# Side-chain replacements in a minibinder for McbR

The target is the HTH-type transcriptional regulator McbR from Actinomycetes.

Target sequence: MPRDIAAETKTESKSERVYRVIRDGISSGKYSPGYRLVLSRLATDFNVSPVPVREAVRKLEAQGLVTHIRNVGFEVTGVDQQSYTEAMQTLAVLQAAATALSVETITSETLDAAQELNNEMRRVHESGDAARFTELNTQFHRLLCSHCPNARILNLIEREVDNLSQIRRSTFAFVPGRVASSIEEHDEIIRALREETAALDVELMLRHHTLRTLNSFLERHQ

Starting binder sequence: LEEIINEFDPDLSDRQRRFIKEYTAEVFAGRELSPEEREALQRQIVRQAVEAFRAGNNDVGVY

Here is the predicted structure of the unmutated complex.
């Protein structure tokens, strides 16, 4: 009987085991976005025939965790447009509100530090270090929000930043043309904060800044 | 640029390759570089991207 030669349990088939292990690897980050899933290698690694591997990968594909690329094969899905959109919309609201709540209390020392981060972002962009640029961008926005007196807003922001980081690892959501313009927009935001611009105007600036990146992403992925 | 990418890692996905090409174009935008300077910067960008991908760092973006 075919089941006599399999390592499956009474409740878990070979296909279910392959599916579970790959799914958990995607969730944990072991299989990053764009990772190629080579079916013959997976069959060897799992000590199974190609049939249960193909079944598992098709199930992952049906769930959006894996993508078939015509003439290339399968890879871990890099783009989740719904999750990216929702995360960016949420961050646009929360970060804008937090920065606006900081307007009257943010110090010149914090603004000087934000300016230095943005200067470093400019230098790092010129050297082509995308990973470092991303780290600096996150630090920049965290710093602008740091004087927000509402800890609940700050906690929500941190959770959503972590969520966005995971989504970007799975979606590979680089938006060409936003790097240079984002650096210039950061200078404008710092200037507005130094001039003690009205909180609602600062909130609008931050909201537009984040939504501009979302809109560019959506236009690229139509 | 594709030849340089393949020199560092021929197994990159189409999305990873597209990222490197698009990011390289953005880094070069508006810059006057000699052919030698362009190739050196291309190799630097590719090396940094491949090292990040191998470390599992595909988190690239602004907001």
């Amino acid at each position: 009987m075919p089941r006599d030669i399999a390592a499956e349990t009474k409740t878990e088939s070979k296909s279910e085991r392959v599916y579970r292990v790959i799914r958990d690897g995607i969730s944990s980050g072991k299989y990053s976005p764009g990772y190629r899933l080579v079916l013959s290698r997976l069959a060897t690694d799992f000590n199974v025939s190609p049939v249960p591997v193909r079944e598992a990968v098709r199930k992952l594909e049906a769930q959006g965790l894996v993508t078939h690329i015509r003439n290339v094969g399968f890879e871990v899905t890099g783009v989740d447009q719904q999750s990216y959109t929702e995360a960016m919309q949420t961050l646009a609201v929360l970060q804008a509100a937090a920065t606006a709540l900081s307007v009257e209390t943010i110090t010149s020392e914090t603004l000087d530090a934000a300016q230095e981060l943005n200067n470093e972002m400019r230098r790092v962009h010129e050297s082509g270090d995308a990973a470092r640029f991303t780290e600096l961008n996150t630090q920049f926005h965290r710093l602008l929000c740091s004087h927000c007196p509402n800890a609940r807003i700050l906690n929500l922001i941190e959770r959503e930043v972590d969520n966005l980081s995971q989504i970007r690892r799975s979606t590979f959501a680089f938006v060409p043309g936003r790097v240079a313009s984002s650096i210039e927009e950061h200078d404008e935001i710092i200037r507005a904060l130094r001039e003690e611009t009205a909180a609602l105007d600062v909130e609008l600036m931050l909201r537009h800044h984040t939504l501009r990146t979302l809109n560019s992403f959506l236009e690229r992925h139509q | 640029l594709e030849e340089i990418i393949n020199e560092f890692d021929p197994d990159l996905s189409d999305r990873q390759r597209r990222f490197i090409k698009e990011y390289t174009a953005e880094v070069f935008a508006g810059r006057e570089l000699s052919p030698e300077e362009r190739e050196a910067l291309q190799r630097q960008i590719v090396r940094q991207a491949v090292e990040a991908f191998r470390a599992g760092n595909n988190d690239v973006g602004v907001y």

All structures and binding effects described here are computed, not measured.

## Leucine in place of Phe19, lysine in place of Glu22

In the binder's second helix, Phe19 rests against target Ala130, Phe172 and Phe174, while Glu22 touches target Pro176 and forms a salt bridge with Arg220. Predicted affinity worsens sharply, and no reliable complex emerges. Losing an aromatic ring or putting a positive charge near Arg220 could each be responsible.

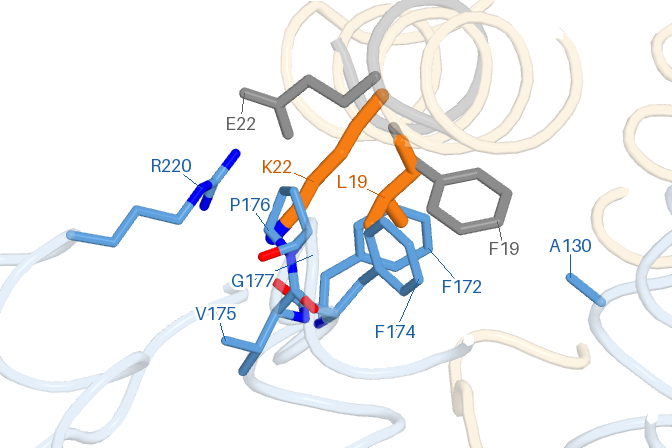
Leucine and lysine in place of Phe19 and Glu22 with target Phe172, Phe174 and Arg220, showing old side chains in gray, new ones in orange and target residues in blue. In every panel, a dashed line is a polar contact in that particular model; the text counts only contacts that most of the models share.

## Lysines in place of Arg15 and Arg18, proline in place of Glu26

On the same helix, Arg15 grazes target Val79 and Phe172, Arg18 lies near the like-charged target Arg220, and Glu26 hydrogen-bonds to the target backbone at Gly177 and Val179. Predicted affinity is greatly reduced, with no dependable binding position. Proline is the likeliest cause, since it cannot make those bonds and disrupts helices, but it is not tested alone.

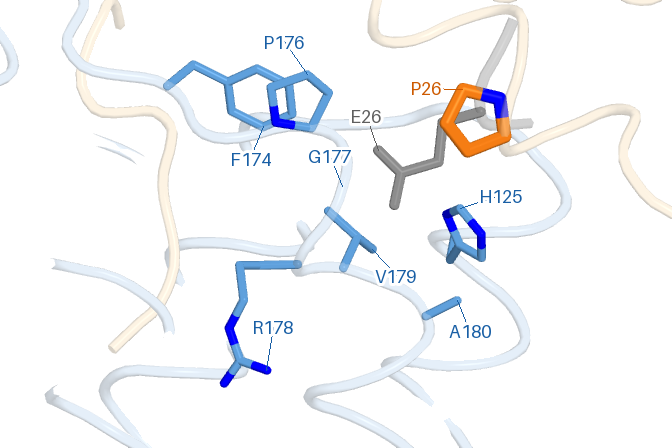
Proline in place of Glu26, with target Gly177, Arg178 and Val179.

## Arginine in place of Asn58, phenylalanine in place of Val60

In the binder's C-terminal tail, Asn58 contacts target Arg169 and Phe172, and Val60 only brushes its surroundings. Binding probably improves, making this mutant the best design so far. Arg58 keeps the same partners, while Phe60 settles against target Ala130, Ala131 and Phe172. The ring plausibly fills nonpolar space that valine leaves open, though either replacement may contribute.

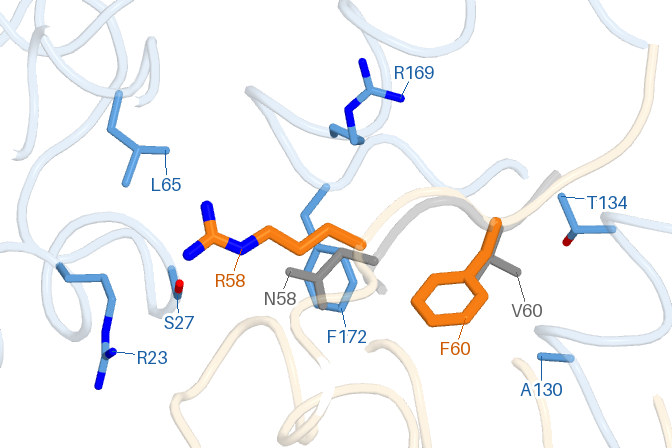
Arginine and phenylalanine in place of Asn58 and Val60, with target Ala130, Arg169 and Phe172.

## Alanine in place of Arg18, arginine in place of Glu26

Binder Arg18 still sits near target Arg220, and Glu26 now bonds to the target backbone from Gly177 through Val179. When this pair is modeled, the complex is severely destabilized and has no convincing arrangement. Any relief of repulsion at position 18 seems outweighed, perhaps because arginine cannot accept hydrogen bonds as glutamate does.

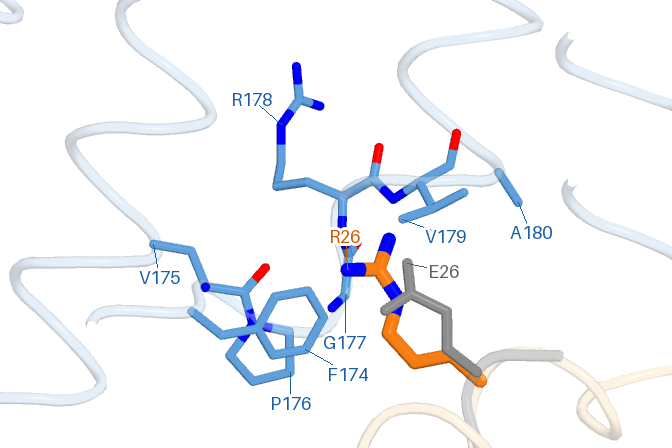
Arginine in place of Glu26, with target Gly177, Arg178 and Val179.

## Glutamine in place of Glu26

This mutant changes only the binder glutamate that holds the target's Gly177–Val179 backbone. Predicted affinity worsens. Gln26 touches target Pro176 and Gly177 but loses the hydrogen bonds. Glutamine is nearly the same shape, so the charged carboxylate probably matters, as a strong acceptor for backbone NH groups.

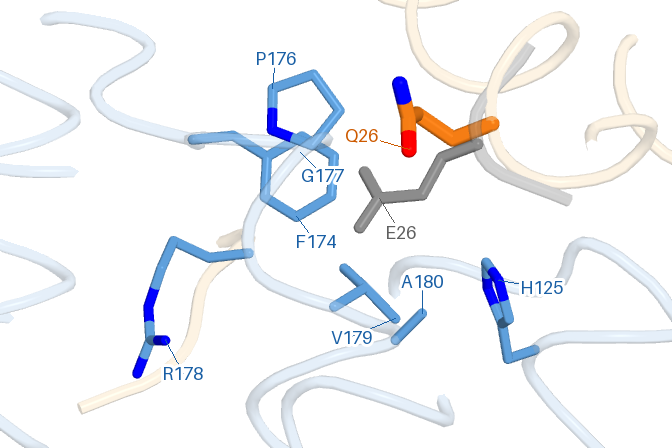
Glutamine in place of Glu26, with target Pro176, Gly177 and Val179.

## Arginine in place of Phe60

The tail's Phe60 lies against target Ala130, Ala131 and Phe172. Computed affinity after the replacement is much reduced, and the binder finds no credible placement. This nonpolar patch apparently accommodates valine or phenylalanine, but not a long, charged side chain.

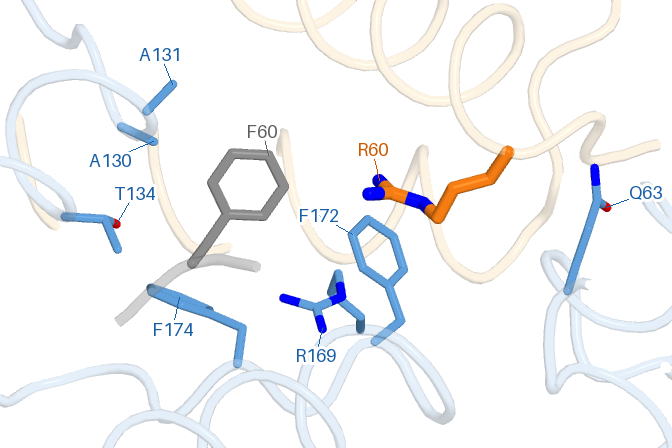
Arginine in place of Phe60, with target Ala130, Ala131 and Phe172.

## Proline in place of Val62

Near the binder's tip, Val62 contacts target Phe133 and Asn137. For this mutant, binding probably improves, and it becomes the best design so far. Pro62 keeps Phe133, reaches target Arg178 and Ser182, and hydrogen-bonds through its backbone to target Arg168. Its ring may hold the flexible tail in a shape that fits.

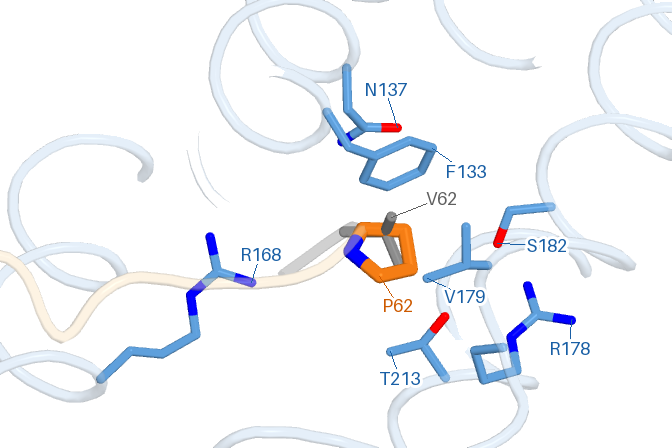
Proline in place of Val62, with target Phe133, Arg168, Arg178 and Ser182.

## Glutamine in place of Ala52

Ala52, in the binder's third helix, has no lasting target contact. With glutamine modeled, the complex is essentially unaffected, and the replacement is not kept. Gln52 reaches target Ala131, and binder Tyr23 gains a hydrogen bond while binder Gln48 loses one, so the changes may cancel.

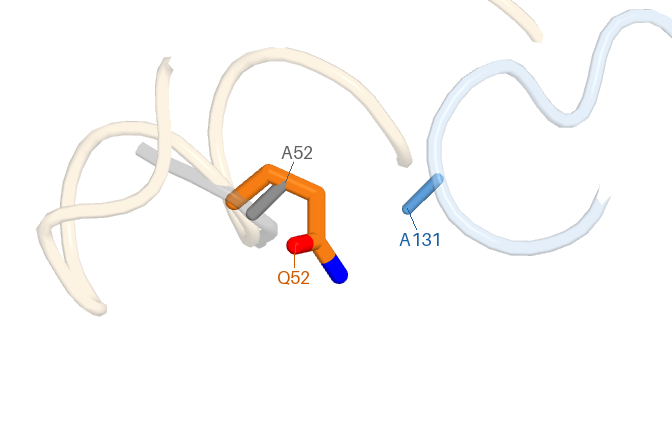
Glutamine in place of Ala52, with target Ala131.

## Asparagine in place of Arg15, glutamate in place of Gln16, leucine in place of Gln48

Binder Arg15 and Gln16 both touch target Phe172, while Gln48 contacts target Asp129 and bonds to the backbone of Gly128. Predicted affinity improves, and all three replacements join the best design so far. Asn15 adds a hydrogen bond to the backbone of target Pro33, and both it and Glu16 retain Phe172. Leu48 stays against Asp129 without the Gly128 bond. The new bond may help, but no replacement can be credited individually.

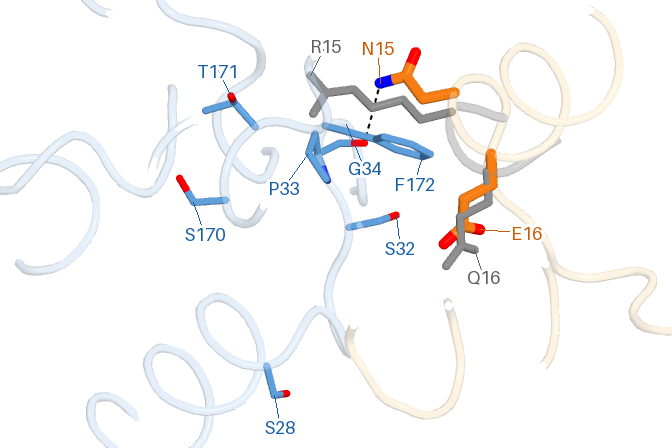
Asparagine and glutamate in place of Arg15 and Gln16, with target Pro33 and Phe172.

## Tyrosine in place of Phe19, phenylalanine in place of Gly56, glutamate in place of Tyr63

Binder Phe19 occupies its largely aromatic patch, and Gly56 skims target Ser28 and Arg169. The terminal Tyr63 nestles among target Met88, Leu91, Gln95, Thr138, His141 and Leu164. Expected affinity is drastically reduced, leaving no trustworthy complex. Putting a charge into Tyr63's partly hydrophobic pocket is probably costly, although added bulk at the other positions could also hurt.

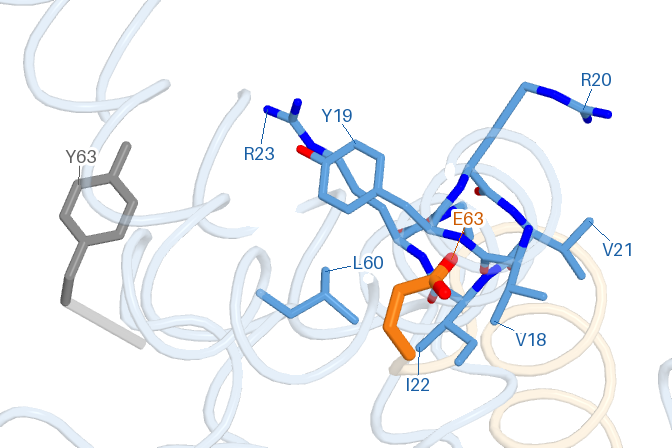
Glutamate in place of Tyr63, with target Val18 through Asp24 and Leu60.

## Leucine in place of Tyr23

From the binder's second helix, Tyr23 hydrogen-bonds to target His125 and lies against Gly128, Ala130 and Phe174. Binding probably deteriorates greatly, as the model no longer settles on an arrangement. Leucine lacks both the broad ring and the hydroxyl, suggesting that hydrophobicity alone is insufficient here.

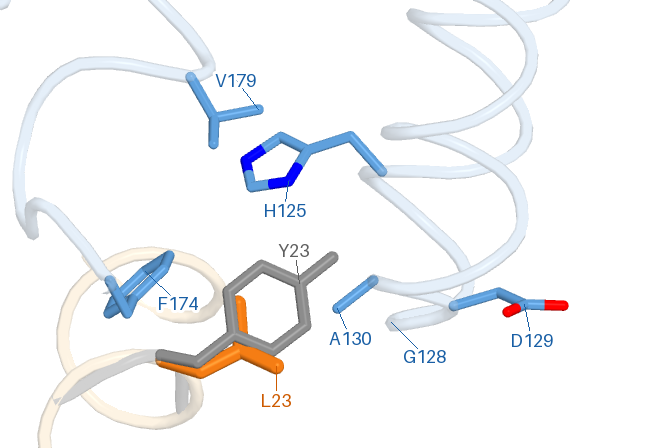
Leucine in place of Tyr23, with target His125, Gly128, Ala130 and Phe174.

## Glutamate in place of Gln42, glutamine in place of Ala52

In the binder's third helix, Gln42 makes no steady contact and Ala52 just grazes target Ala131. The modeled complex is about as stable as before, so neither replacement is kept. Glu42 stays off the interface, and Gln52 again meets Ala131, a contact that seems to add little.

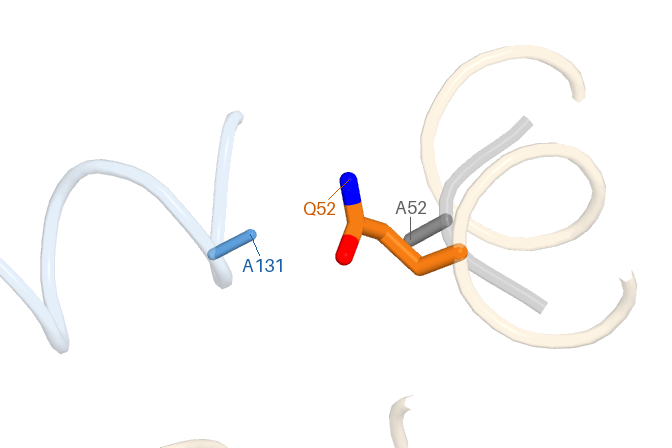
Glutamine in place of Ala52, with target Ala131.

## Phenylalanine in place of Glu22, lysine in place of Leu41

Binder Glu22 pairs with target Arg220 beside Pro176, and Leu41 leans on target Ser127. Predicted affinity worsens. Phe22 contacts target Phe174 and Pro176, and Lys41 bonds to the backbone of target Glu126. These gains may not repay the lost salt bridge and the contacts dropped by binder Tyr23, Val27 and Arg31.

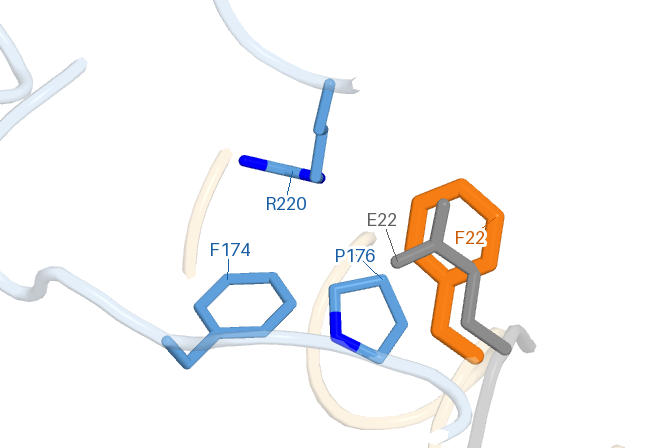
Phenylalanine in place of Glu22, with target Phe174, Pro176 and Arg220.

## Aspartate in place of Glu22

This mutant shortens the binder's salt-bridge partner for target Arg220 by one carbon. Computed affinity is sharply reduced, and no reliable complex forms. Charge alone appears insufficient: aspartate may reach neither Arg220 nor Pro176, and it favors helices less than glutamate does.

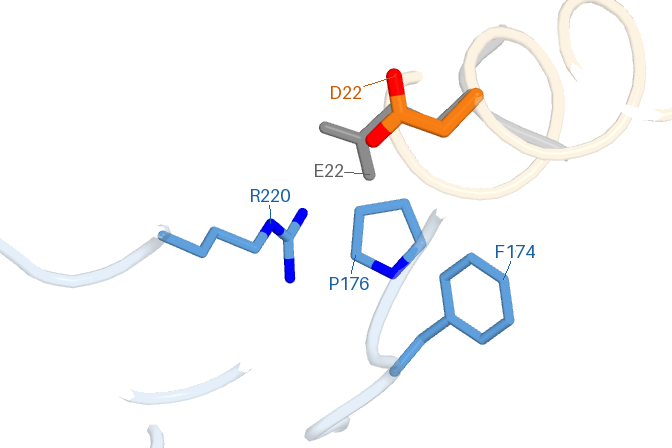
Aspartate in place of Glu22, with target Phe174, Pro176 and Arg220.

## Phenylalanine in place of Arg58, tyrosine in place of Pro62

Binder Arg58 now bonds to the backbone of target Gly29 and touches Phe172, while Pro62 sits against target Phe133, Arg178 and Ser182. Binding probably deteriorates. Phe58 loses the Gly29 bond but meets target Ser27 and Ser28. Tyr62 adds hydrogen bonds to the target backbone at Val175, Arg178 and Val179, yet binder Glu26 loses its bond to Arg178, and the tail's backbone bonds to target Arg168 disappear. The larger ring may displace better interactions, though its effect is not isolated.

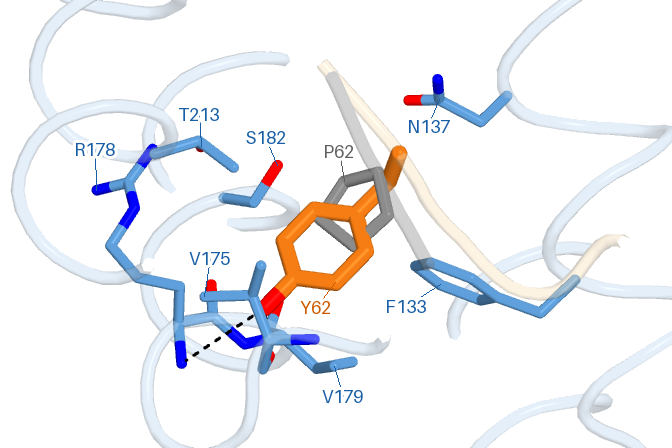
Tyrosine in place of Pro62, with target Phe133, Val175, Arg178 and Val179.

## What the target wants from a binder

The best design overall carries Asn15, Glu16, Leu48, Arg58, Phe60 and Pro62. It has a confidently modeled interface and is predicted to bind far better than the starting design.

Final binder sequence: LEEIINEFDPDLSDNERRFIKEYTAEVFAGRELSPEEREALQRQIVRLAVEAFRAGNRDFGPY

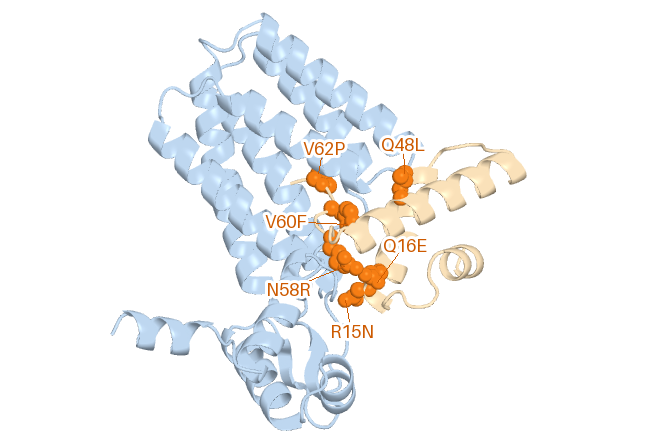
The whole final complex, with the target in pale blue, the binder in pale orange and side chains that differ from the start as orange spheres.

On the binder's second helix, the predictions favor glutamate at 22 for target Arg220, glutamate at 26 for the target's Gly177–Val179 backbone, and tyrosine at 23 beside target His125. Phe19 also looks worth keeping against target Phe172 and Phe174, although it is never changed alone.

In the tail, they favor a nonpolar ring at 60 and a compact, rigid proline at 62. Binder Asp59 pairs with target Arg168 but is untested, and the support for Tyr63 in its pocket, like that for Asn15, Glu16, Leu48 and Arg58, comes from combined replacements.

The predictions argue against shortening Glu22, neutralizing Glu26, removing the ring of Tyr23 or putting a positive charge at 60. Extra contacts, whether at the peripheral position 52 or gained at the expense of existing polar bonds, bring no predicted benefit in these mutants.